# A nanobody against All1943, one variant at a time

The target was the All1943 protein from Nostocaceae: MSSKNTTMLSCDWPIEQLPGLSQEEQSRLQNCGIQTTAGLVKQGKTLESRLALASRLQVHPQYVNKWIALADLARIPGVGTQYCGLLLHAGVASVAQLAQIPTHRLHKQILRLQVATLQRRDLCPAIELVQQWSQQANMVNGQQSTVNS

The starting binder was a 126-residue nanobody: QVQLVESGGGSVQAGGSLRLSCAASGNTYDLYVMGWFRQAPGKEREGVAALGVLVDNKYYADSVKGRFTVSLDNAKNTVYLQMNSLKPEDTALYYCAASPQAFGDEVLEEDFYQYWGQGTQVTVSA

Folding the sequences together gives this model.
């Protein structure tokens, strides 16, 4: 049904905009044919493909898992490349996990993280933005990633 | 299947140091948190320390902060617990644990973890 909901609720980014990759790591991914966050998430669909990618890149599989988690979270429009790193640091590693966490618990965890590391409570995203992330995650959730668009 | 094997336990005098190791093997690629627990005789098992595998976030029980350090060697799939300034109260069977769950406000609670090692004994004499 609504192509409006599908198109409006998922973002795809050039791989070089994803935080946490060096220029060398970006180049290696691009040389493997992975140009965007959607391409990287596709590699994260199976353990076998993640291991194959890690082997081809000659990196530890945990780096691939980290990059896939960031790329997955960045699909959420309100999260994007700006907040995917914050969510990973708060303990959220996928859109599916984000969709299941109550907004107040997630906001509290992020606030705790911001106080502990930056001592800047005012830099914590507003709870309304965090609620938007949760809502968008529910719409993007992998259970409805099969294509009708 | 994930297997966790602890080592490095032993006897030490109060004030001493020990380093525990936990080697993870098997299908470890979806593990997001590794933790250390301990159980003293007659007591319930309690969380000691934990770390996130994807980012460098570490958690400690209040009773060990400043004395214990948890770390990860990704190349060896091994988690370490460096225990300094040991006290007799630290005497316990120490367990390694691992979880496929990434959300972290429960990382020092047993129910957060799916996989467990057999434990290694640490004895601290007065």
């Amino acid at each position: 049904m609504s192509s409006k909901n599908t198109t409006m609720l998922s973002c795809d980014w050039p791989i070089e905009q994803l935080p946490g990759l060096s220029q060398e790591e970006q180049s290696r991914l691009q040389n493997c044919g992975i140009q965007t966050t959607a391409g990287l998430v596709k590699q994260g669909k199976t353990l076998e493909s993640r291991l194959a990618l890690a082997s081809r890149l000659q990196v530890h599989p945990q780096y691939v898992n980290k990059w896939i988690a960031l790329a997955d979270l960045a699909r959420i429009p309100g999260v994007g490349t700006q907040y995917c790193g914050l969510l990973l640091h708060a303990g959220v590693a996928s859109v599916a996990q984000l969709a299941q966490i109550p907004t107040h618990r997630l906001h509290k965890q992020i606030l705790r993280l911001q106080v502990a590391t930056l001592q800047r409570r005012d830099l914590c995203p507003a709870i309304e933005l965090v609620q938007q992330w949760s809502q968008q995650a529910n719409m993007v959730n992998g259970q409805q990633s099969t294509v009708n668009s | 299947q994930v297997q966790l094997v602890e080592s490095g336990g032993g006897s030490v005098q109060a004030g001493g140091s020990l380093r525990l190791s936990c080697a993870a093997s098997g299908n470890t690629y979806d593990l997001y948190v590794m933790g250390w627990f301990r159980q003293a005789p007659g007591k319930e098992r309690e969380g000691v320390a934990a770390l996130g595998v994807l980012v460098d976030n570490k958690y400690y029980a209040d009773s060990v902060k400043g004395r214990f350090t948890v770390s990860l060697d990704n190349a060896k799939n091994t988690v370490y617990l460096q225990m300094n300034s040991l006290k007799p109260e630290d005497t316990a069977l120490y367990y390694c644990a691992a979880s496929p769950q990434a959300f972290g406000d429960e990382v020092l609670e047993e129910d957060f973890y799916q996989y467990w090692g057999q434990g290694t004994q640490v004895t601290v004499s007065a």

The site was a largely helical surface of the target. The nanobody's CDR1 lay against target L47, R50, L51, P61 and N65. CDR2 covered Q62, N65, K66, L88 and H89, while CDR3 reached from the G91 loop to R105 and Q109. Numbering is sequential along each chain and follows no antibody scheme.

All structures and binding effects here were computed rather than measured, and may be mistaken. Each variant was made from, and compared with, the best design so far, called the template.

## CDR1 and its neighbours

The first variant combined Y32W and V53L, at binder residues that packed against target A93 and Q62, respectively. It was predicted to bind worse, and no reliable complex emerged. Both side chains grew, so crowding was plausible, but neither could be singled out.

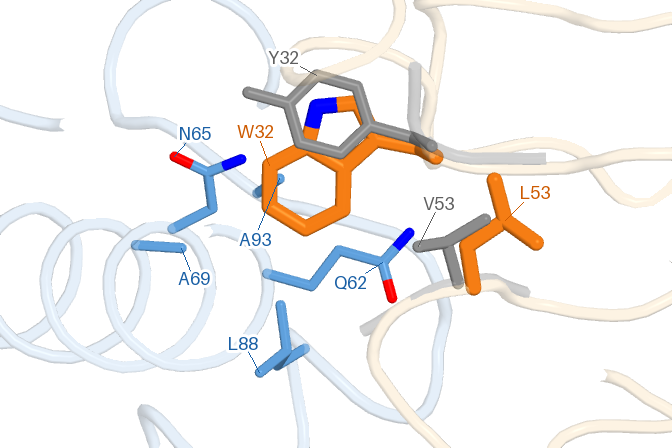
Y32W and V53L near target Q62 and A93, with old side chains gray, new ones orange and target residues blue. These views use one predicted model apiece and draw its polar contacts as dashes; the text follows the consensus of the predictions, so the two can differ.

A102L enlarged a CDR3 alanine that only grazed target G91, A93 and Q97. This was predicted to impair binding and left the placement of the nanobody uncertain. There may have been too little room for leucine so close to the target's loop.

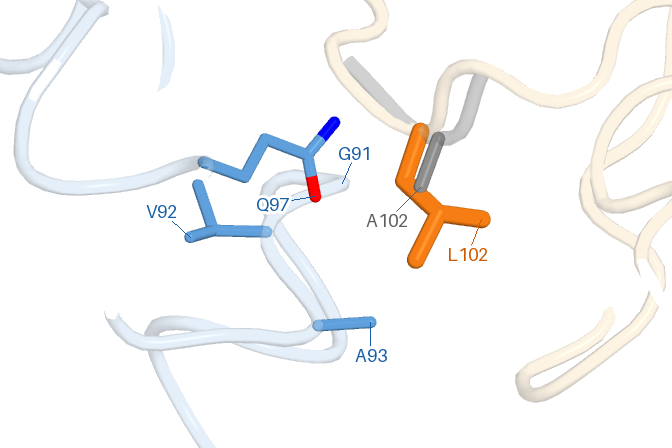
A102L beside target G91, V92, A93 and Q97.

L31I altered a CDR1 residue with no persistent target contact. The variant was predicted to bind better and became the template. Isoleucine made no lasting contact either, but the binder's V53 and P100 gained backbone hydrogen bonds to target Q62 and Q97, and A102 packed against V92, while Y29 lost several contacts. The branched side chain perhaps acted indirectly, by adjusting the loops.

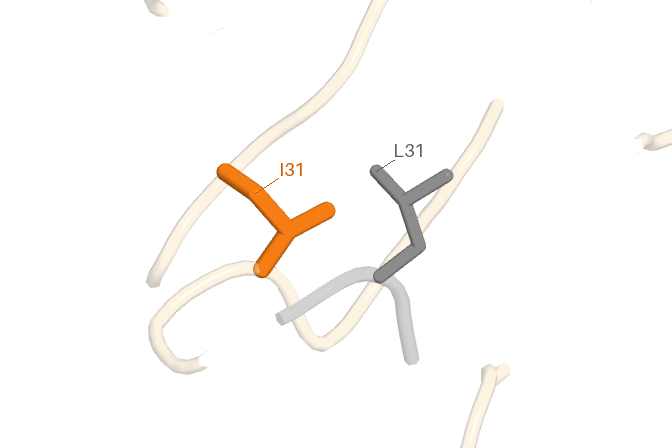
L31I, with no target residue near enough to draw.

## CDR2 at Q62 and N65

L54E put a carboxylate in place of a leucine resting on target N65 and L88. Predicted binding was far worse, with no dependable pose. The likely costs were lost nonpolar packing and a partly buried charge, which nearby target K66 apparently could not offset.

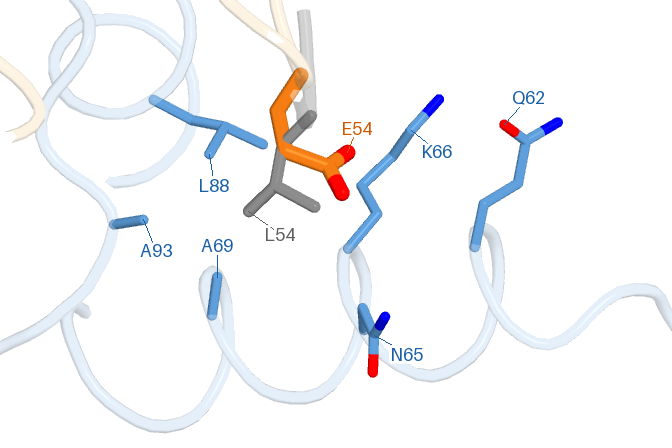
L54E among target N65, K66 and L88.

V53S replaced the valine whose backbone hydrogen-bonded to target Q62. This too was predicted to impair binding severely, and the complex could not be modelled convincingly. Serine retains the same backbone groups, so valine's branched shape probably helped hold the loop in position.

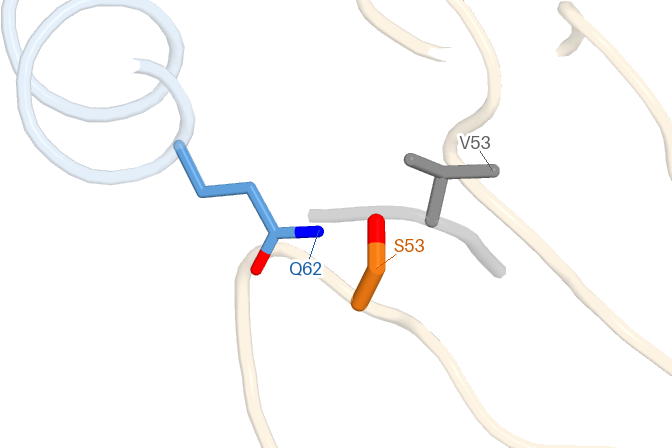
V53S next to target Q62.

## Around G91 and Q97

Y32T and Q101Y came together. The tyrosine had packed on target A93 and Q97, while the glutamine merely brushed Q97. The pair was predicted to bind much worse and gave no trustworthy pose. Removing one ring or adding the other could have disturbed this patch.

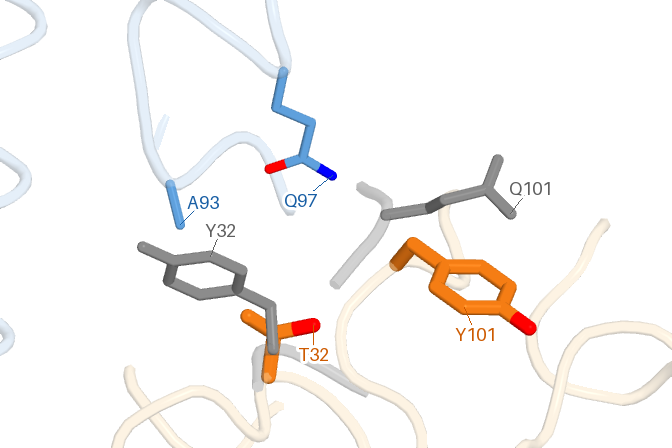
Y32T and Q101Y near target A93 and Q97.

P100I changed the CDR3 proline whose backbone bonded to target Q97. Binding was predicted to suffer greatly. The pose shifted and isoleucine made no stable contact. Although binder L54 gained target K66, A102 lost its packing on V92 and Q97, and F103 its packing on G91. Proline's rigidity had probably been organizing CDR3.

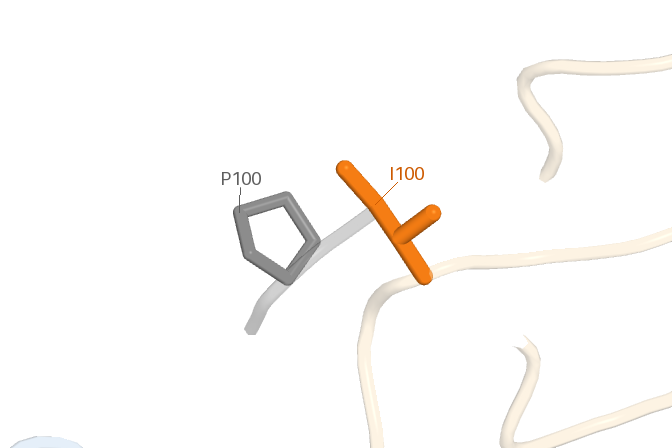
P100I, with no target residue within drawing distance.

Another variant paired N27K with F103Y. The asparagine lightly touched target L47; the phenylalanine packed on G91 and made backbone hydrogen bonds to G91 and Q109. The prediction was for much worse binding. Lysine only skimmed target S149, and tyrosine kept both G91 contacts but lost the Q109 bond. The added hydroxyl may have fitted poorly, though the lysine could also have contributed.

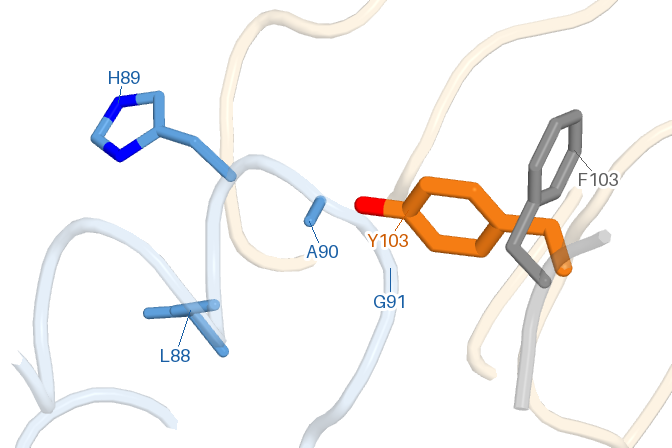
F103Y beside target L88, H89, A90 and G91.

Y32F and F103T removed the hydroxyl from the ring on target A93 and Q97, and the whole ring from the residue held against G91 and Q109. Together they were predicted to impair binding heavily, leaving no credible pose. Losing the F103 ring was the larger chemical change, but its effect was not isolated.

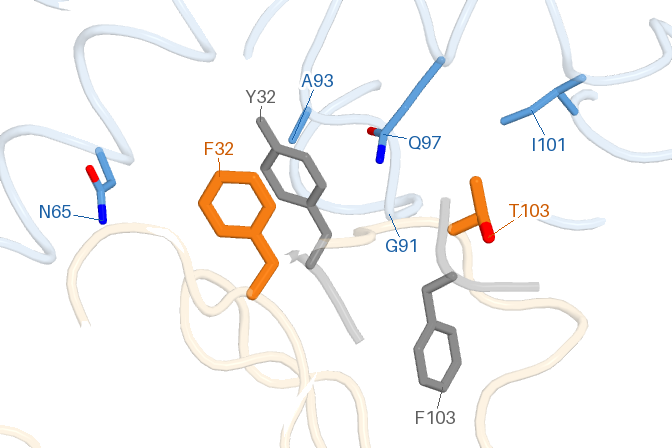
F103T and Y32F near target G91, A93, Q97 and I101.

## Along H89 and the adjoining loop

V55Q replaced a CDR2 valine packed against target L88 and H89. The variant was predicted to bind far worse. Glutamine made only glancing contact with L88, H89 and G91, and the binder's framework N74 lost its packing on Q62. A flexible polar side chain was probably a poor substitute for a compact hydrophobic one.

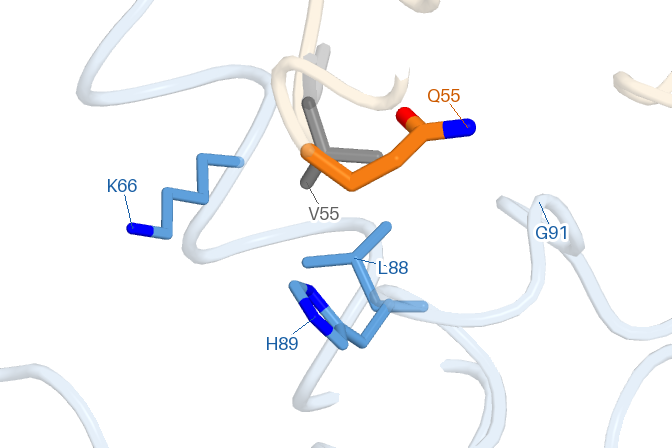
V55Q near target K66, L88, H89 and G91.

G52R and A102S were made together, at a glycine with no regular target contact and an alanine packed on target V92 and Q97. They were predicted to improve binding, and both entered the template. Serine hydrogen-bonded to Q97 and the G91 backbone, while arginine reached lightly to H89, A90, G91 and Q109. The pose shifted, trading three backbone hydrogen bonds for F103 packing on target V92, I101 and R105. Serine plausibly supplied a polar group small enough to fit, though the credit belonged to the pair.

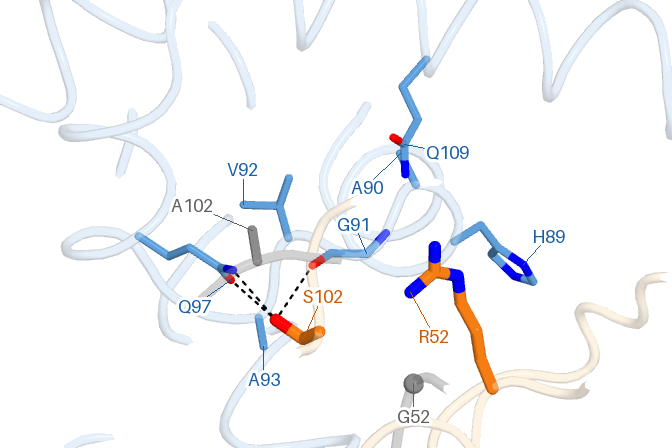
A102S and G52R around target H89, A90, G91, Q97 and Q109.

R52N then shortened that arginine, with its light contacts to target H89, A90, G91 and Q109. Predicted binding was worse. Asparagine just reached G91, and binder Y32 lost its packing on A93. This suggested that arginine's length or charge was useful despite its sparse contacts.

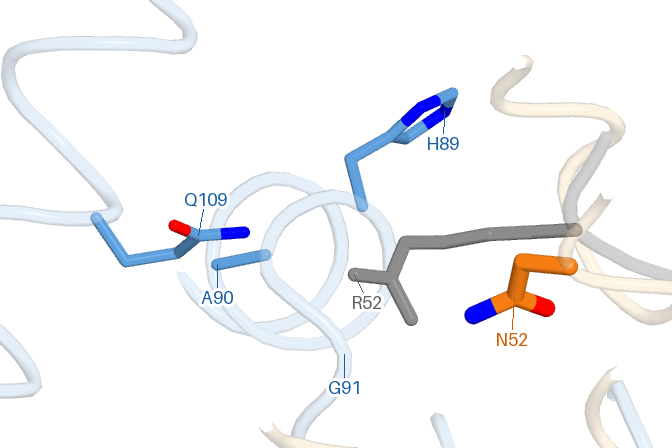
R52N facing target H89, A90, G91 and Q109.

V53Y and S102H put rings in place of the valine against target Q62 and the serine bonded to G91 and Q97. The combination was predicted to bind far worse. Tyrosine still packed on Q62, but histidine lay against A93 and Q97 without either hydrogen bond, and binder F103 lost its G91 packing. That fitted a size limit at position 102, although V53Y may have shared the blame.

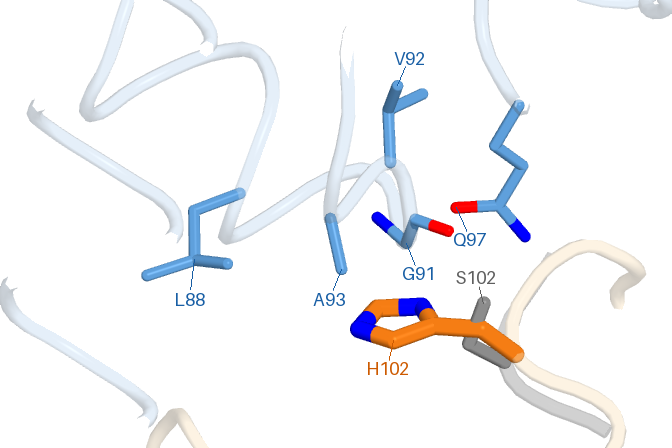
S102H beside target G91, A93 and Q97.

## CDR3 and the R105 helix

G104F added a ring to a glycine whose backbone bonded to target Q109. It was predicted to improve binding and was carried into the template. The ring itself scarcely touched Q109. Instead, binder D105 gained a salt bridge to target R105 and a backbone bond to R112, and binder E106 switched its salt bridge from R105 to R112, while F103 lost its V92 contact. Replacing flexible glycine may have favored a loop shape that presented both acids well.

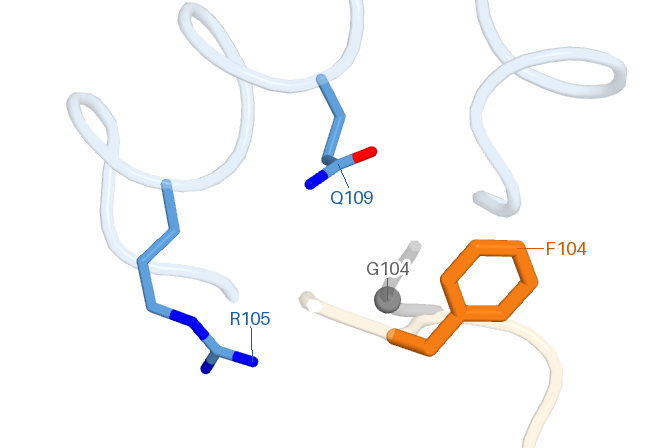
G104F near target R105 and Q109.

L54D and F103D introduced two more acids. The leucine had packed on target Q62, N65 and K66; the phenylalanine had bonded to the G91 backbone and packed on G91, I101, R105, L106 and Q109. A large loss of binding was predicted, and no reliable pose was found. Both positions probably needed nonpolar bulk despite the basic residues nearby, although only position 54 had been tested alone.

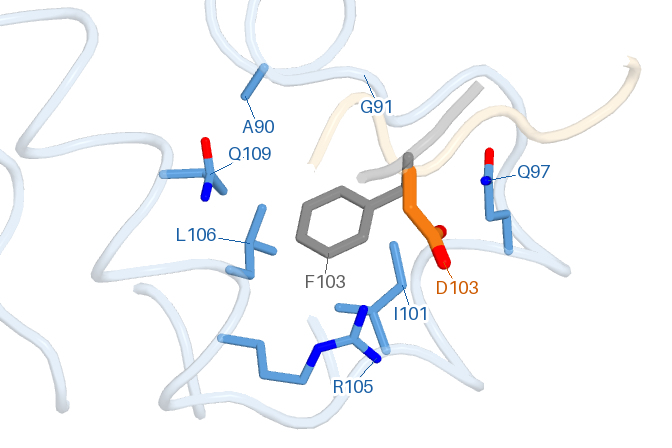
F103D laid onto the template's pose, among target G91, I101, R105, L106 and Q109.

## The interface as a whole

The best design carried L31I, G52R, A102S and G104F. It was predicted to bind far better than the starting nanobody, with a confidently modelled interface.

Its sequence was: QVQLVESGGGSVQAGGSLRLSCAASGNTYDIYVMGWFRQAPGKEREGVAALRVLVDNKYYADSVKGRFTVSLDNAKNTVYLQMNSLKPEDTALYYCAASPQSFFDEVLEEDFYQYWGQGTQVTVSA

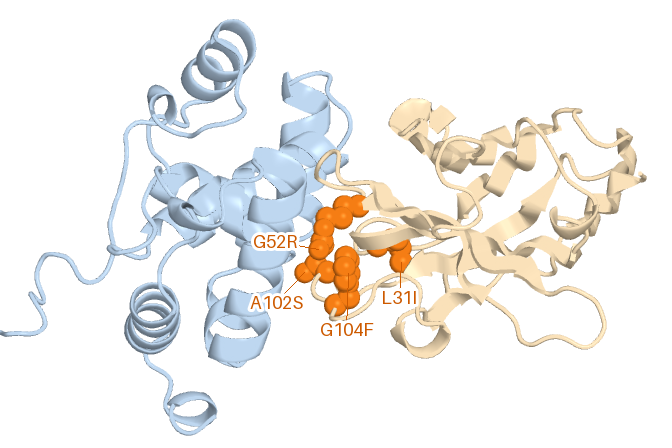
The final complex, with the target pale blue, the binder pale orange and the mutated side chains as orange spheres.

The predictions favored compact hydrophobic residues in CDR2: V53 on target Q62, L54 across Q62, N65 and K66, and V55 on L88 and H89. In CDR3, binder F103 spanned G91 to Q109, and every variant replacing it was predicted to bind worse, though always alongside another mutation. The same held for binder Y32 on A93. Binder Y29, never varied, covered the patch around L47 and P61.

The target's loop appeared to want hydrogen-bond donors of the right reach: a long R52, which in the final model bonded to the H89 and A90 backbones, and a small S102 for G91 and Q97. Binder D105 and E106 matched target R105 and R112, while I31, P100 and F104 seemed to help through loop shape. The predictions argued against acids or small polar groups replacing the hydrophobic contacts, glutamine at 55, bulk at 102, and giving up the proline at 100.